Q: The target is the fibronectin type-III domain of human interleukin-27 subunit beta.

Target sequence: PPEGVRLSPLAERQLQVQWEPPGSWPFPEIFSLKYWIRYKRQGAARFHRVGPIEATSFILRAVRPRARYYVQVAAQDLTDYGELSDWSLPATATMSL

Starting minibinder: PPPYYEDFEGSDPEDLYALAMTWAGPPDERARRQAITEIVRFLEKNGGADPAHLAELRAILAQ

All structures and outcomes here are computed predictions, not measurements.

The first mutant changes binder Leu19 to Ile. In helix 1, the leucine rests against target Tyr39 and His48. What happens?

A: It scores below the starting design, and the model cannot place it reliably. Isoleucine branches closer to the backbone, which may suit both this spot and the helix less well.

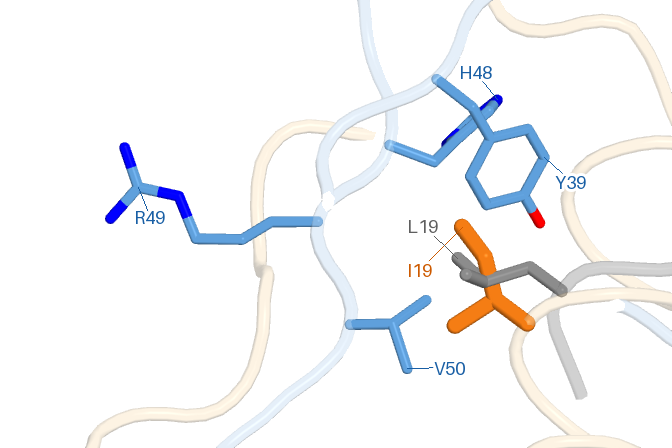
Leu19 to Ile near target Tyr39 and His48, with the old side chain gray, the new one orange and target residues blue. Dashes in these pictures mark polar contacts in a single prediction; the text follows the consensus of the predictions, so the two can differ.

Q: What about Pro26 to Val? This binder loop proline has no consistent target contact.

A: The mutant is far more likely to bind, by the model, and becomes the parent for subsequent substitutions. Val26 meets target Phe58, and binder Trp23 gains a hydrogen bond to the backbone of target Arg49. Hydrophobic contact with the ring probably helps, as may freeing the loop from proline's constraint.

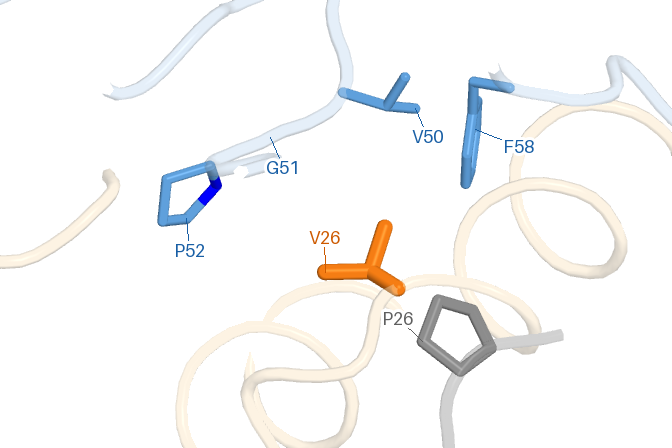
Pro26 to Val beside target Val50, Gly51, Pro52 and Phe58.

Q: Binder loop residue Asp7 forms a salt bridge and a backbone hydrogen bond with target Arg46. How does Asp7 to Ala fare?

A: It scores about level with the parent, which stays. Ala7 only grazes target Arg46 and His48, so the salt bridge seems dispensable.

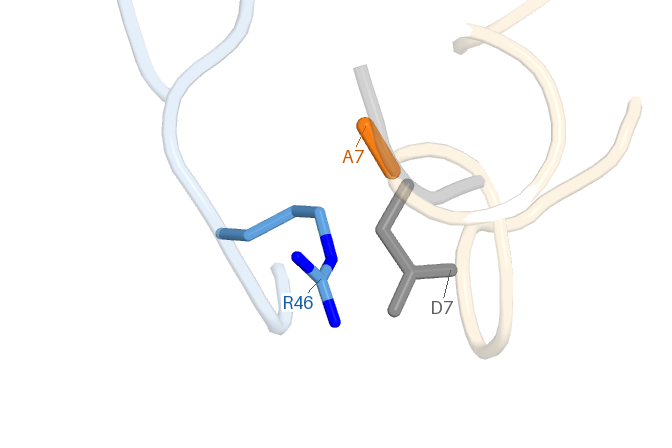
Asp7 to Ala beside target Arg46.

Q: In binder helix 1, Thr22 contacts target Val50, Phe58 and Leu60 and hydrogen-bonds to the Arg61 backbone. And Thr22 to Tyr?

A: That is predicted to impair binding severely, and no dependable bound arrangement emerges. The large ring probably cannot fit where threonine supplies both close packing and a hydrogen bond.

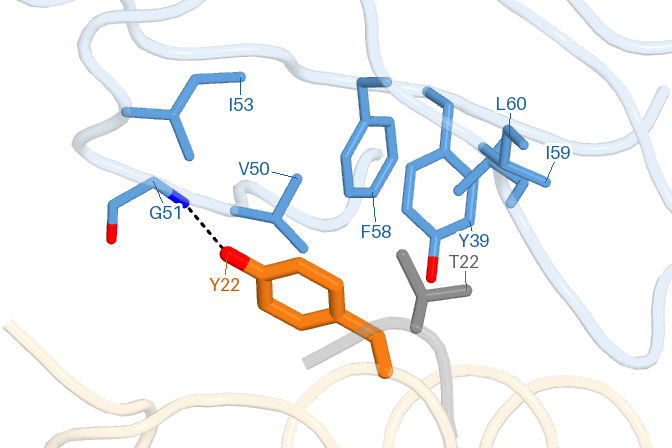
Thr22 to Tyr among target Val50, Phe58 and Leu60.

Q: Binder Val26 lies against target Phe58. What does Val26 to Trp do?

A: It is inferior by the score, so valine stays. Tryptophan spreads over target Val50, Gly51, Pro52, Ile53 and Phe58, and binder Glu14 gains a salt bridge to target Arg64. However, binder Thr22 loses target Val50, and binder Trp23 loses its hydrogen bond to target Arg49. The bulk may displace more valuable contacts.

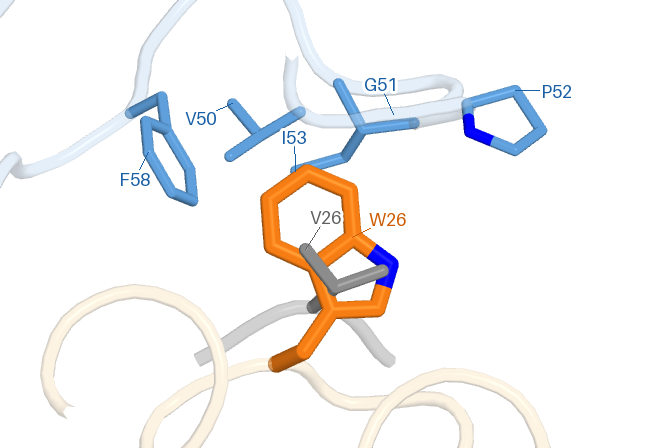
Val26 to Trp with target Val50, Gly51, Pro52, Ile53 and Phe58.

Q: Back at the binder aspartate paired with target Arg46, what of Asp7 to Trp?

A: Predicted binding is essentially unchanged, and the parent is kept. The ring merely brushes target Arg46 and His48, while binder Glu6 loses its hydrogen bond to that histidine. The position appears to tolerate small and large residues alike.

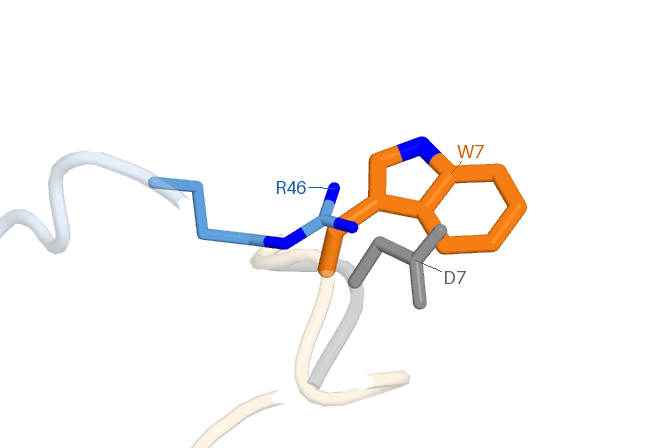
Asp7 to Trp beside target Arg46.

Q: Binder Trp23, in helix 1, covers target Val50 and Gly51 and hydrogen-bonds to the Arg49 backbone. How does Trp23 to Phe compare?

A: The two score about the same, and tryptophan remains. Phe23 lies against target Arg49 and Val50, and binder Pro2 picks up target Tyr81. An aromatic ring may suffice here without the hydrogen bond.

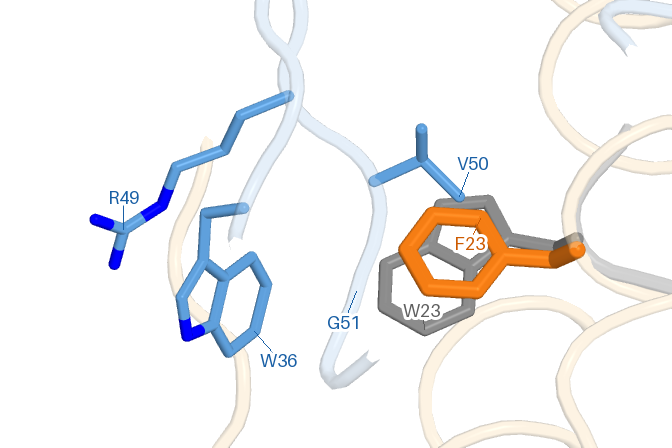
Trp23 to Phe with target Trp36, Arg49, Val50 and Gly51.

Q: The binder's N-terminal proline makes no lasting target contact. What follows from Pro1 to Gly?

A: This mutant scores above the parent and replaces it. Gly1 only skims target Trp36 and Arg49, and binder Glu6 loses its hydrogen bond to target His48. These contacts do not explain the gain, though a more flexible terminus might.

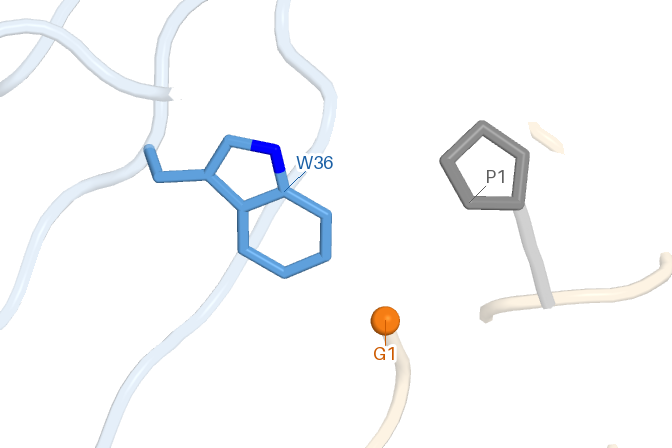
Pro1 to Gly near target Trp36, with the old binder laid onto the new pose.

Q: Consider binder Asp7 to Gln together with Glu14 to Pro, Ala18 to Leu and Met21 to Tyr in helix 1. Asp7 has a backbone hydrogen bond to target Arg46; Glu14 forms a salt bridge with target Arg13 and touches Arg64; Ala18 and Met21 meet target Ala62. What results?

A: The combination is less likely to bind, by the model, and is dropped. Leu18 reaches target Ala62 and Arg64, but the other new residues make only marginal contact. Binder Tyr17 loses target Ala62, and binder Thr22 loses target Val50 and its hydrogen bond to Arg61. Proline or added bulk may shift the helix, but no single substitution can be blamed.

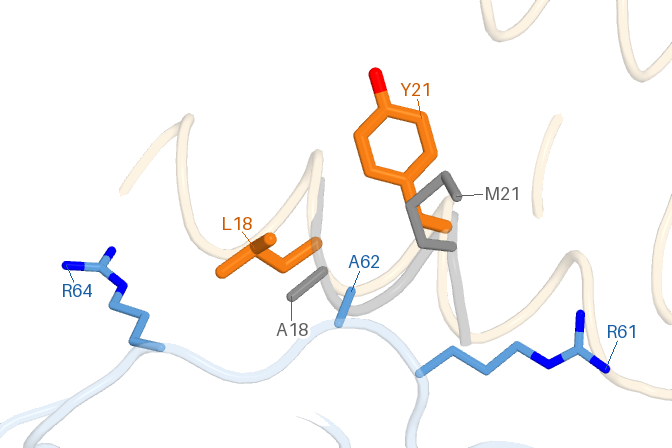
Ala18 to Leu and Met21 to Tyr near target Arg61, Ala62 and Arg64.

Q: And Phe8 to Lys, where the binder loop lightly touches target Arg46 and His48?

A: The score hardly moves, so the parent stands. Lys8 finds no regular partner, suggesting that the ring's faint contacts contribute little.

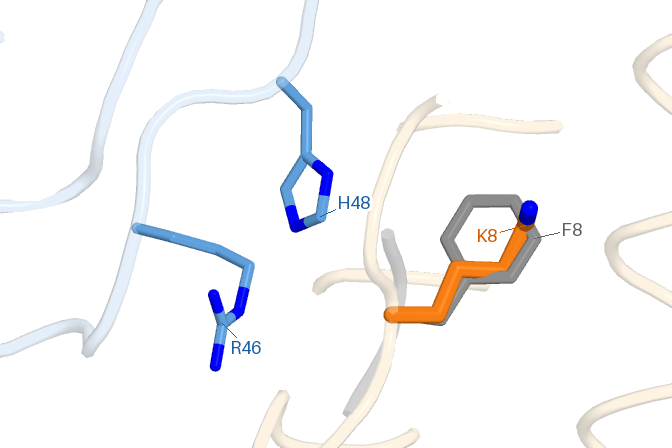
Phe8 to Lys near target Arg46 and His48.

Q: Another mutant combines binder Asp15 to Ser and Gly25 to Pro in helix 1 with Val26 to Lys and Asp28 to Met in the following loop. Asp15 forms salt bridges with target Arg41 and Arg64; Gly25 grazes target Phe58, Val26 rests on it, and Asp28 meets target Pro52. How does it do?

A: It scores far below the parent, with no convincing placement on the target. Lost salt bridges, a helix proline or a charge beside target Phe58 could each contribute; their effects cannot be separated.

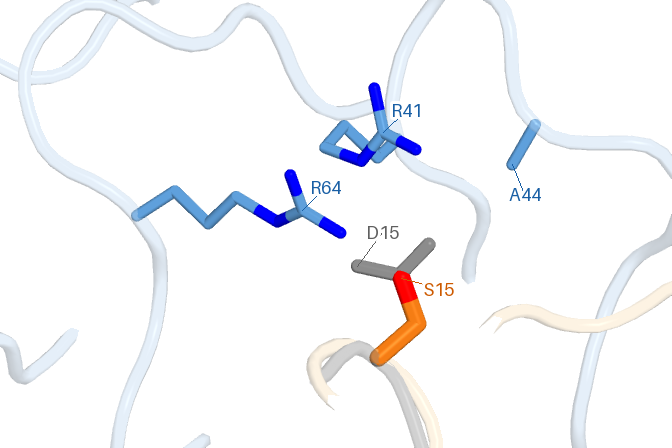
Asp15 to Ser near target Arg41, Ala44 and Arg64, with the mutant laid onto the parent's pose.

Q: Binder Glu14 pairs with target Arg13 and leans on Arg64. What about Glu14 to Asp?

A: It is comparable by the score and is not carried forward. The shorter side chain loses both contacts, while binder Asp15 gains packing against target Arg41. The bridge to Arg13 appears optional.

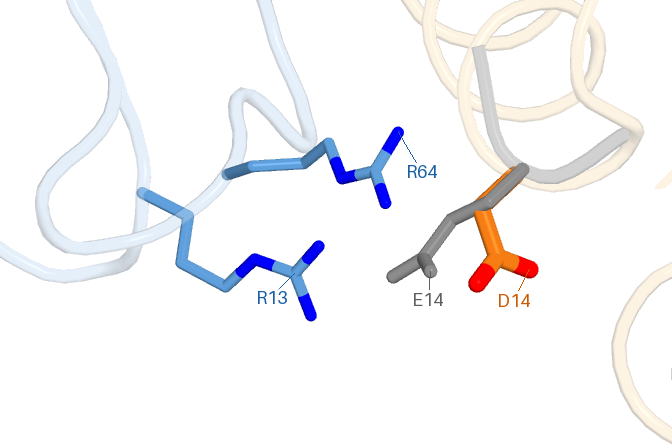
Glu14 to Asp with target Arg13 and Arg64.

Q: What does Gly1 to Glu do at the binder terminus, which skims target Trp36 and Arg49?

A: It is predicted to impair binding, so glycine stays. Glu1 holds no stable contact. Since glycine outscores both proline and glutamate, flexibility or small size may matter here.

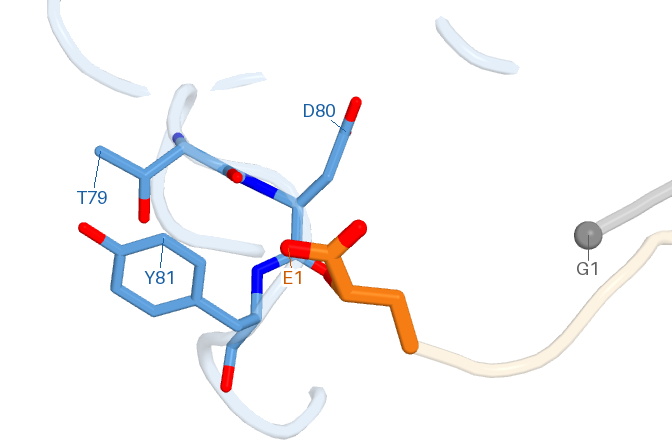
Gly1 to Glu near target Thr79, Asp80 and Tyr81, with the old binder laid onto the new pose.

Q: Take binder Glu6 to Phe and Asp7 to Asn in the loop, Gln34 to Glu in helix 2 and Ala59 to Arg in helix 3. Glu6 brushes target Arg46, Asp7 has a backbone hydrogen bond to it, and the others lack persistent target contacts. What is the outcome?

A: The mutant is superior by the score and becomes the parent. Asn7 settles against target Arg46, while the other three have no consistent target partner. The contacts offer little explanation, and the credit belongs to the set.

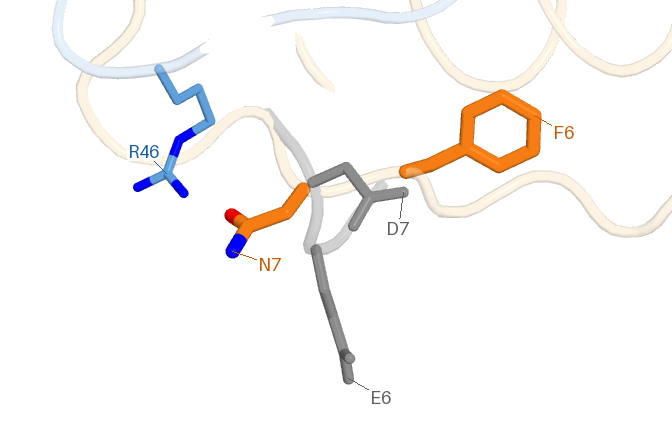
Asp7 to Asn and Glu6 to Phe near target Arg46.

Q: Binder Trp23 now contacts target Trp36, Arg49, Val50 and Gly51, keeping its hydrogen bond to the Arg49 backbone. How about Trp23 to Leu?

A: By the model, this mutant is less likely to bind. Leucine retains only target Val50. Given that phenylalanine is tolerated in an earlier parent, a broad aromatic face is probably what counts.

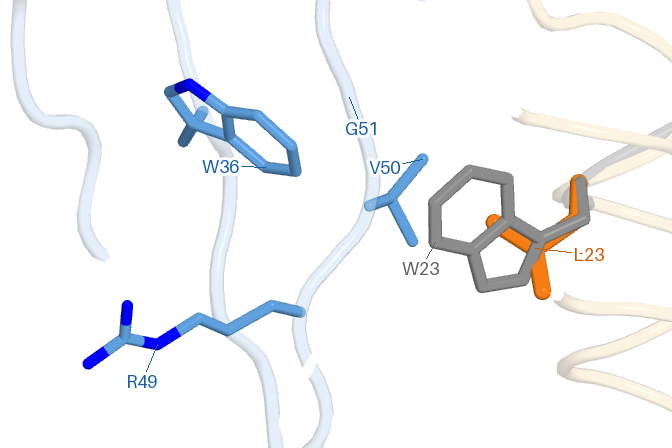
Trp23 to Leu with target Trp36, Arg49, Val50 and Gly51.

Q: Binder Asp15 sits against target Arg41 and forms salt bridges with it and Arg64. What happens with Asp15 to Phe?

A: It is far inferior by the score, and the model finds no trustworthy pose. A bulky, uncharged ring probably suits the two arginines poorly. This agrees with the combination containing Ser15, though neither mutant isolates charge alone.

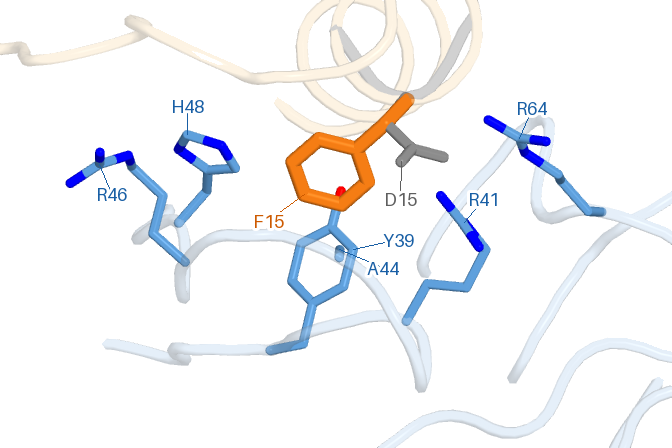
Asp15 to Phe near target Arg41, His48 and Arg64, with the mutant laid onto the parent's pose.

Q: Which design is best overall?

A: The one carrying binder Pro1 to Gly, Glu6 to Phe, Asp7 to Asn, Pro26 to Val, Gln34 to Glu and Ala59 to Arg. It scores far above the start, with a confidently predicted interface.

Its sequence: GPPYYFNFEGSDPEDLYALAMTWAGVPDERARREAITEIVRFLEKNGGADPAHLAELRRILAQ

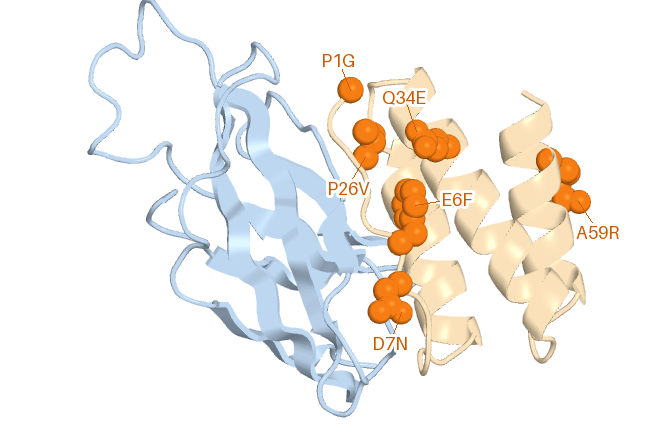
The final complex, with the target pale blue, the binder pale orange and side chains that differ from the start as orange spheres.

Q: What does this target want from a binder?

A: The predictions favor an interface carried by binder helix 1 and the following loop. They favor aspartate at 15 for target Arg41 and Arg64, leucine at 19 against target Tyr39 and His48, and compact threonine at 22 among target Val50, Phe58 and Leu60. Position 23 does best with an aromatic ring over target Arg49 and Val50, and 26 with a modest hydrophobic residue such as valine against target Phe58. Glycine is preferred at the binder's N-terminus, while positions 7, 8 and 14 tolerate the single substitutions tried.

The predictions argue against large rings at binder positions 15, 22 and 26, isoleucine at 19 and leucine at 23. Extra contact appears to be a poor trade when it disturbs binder Thr22 and its neighbors.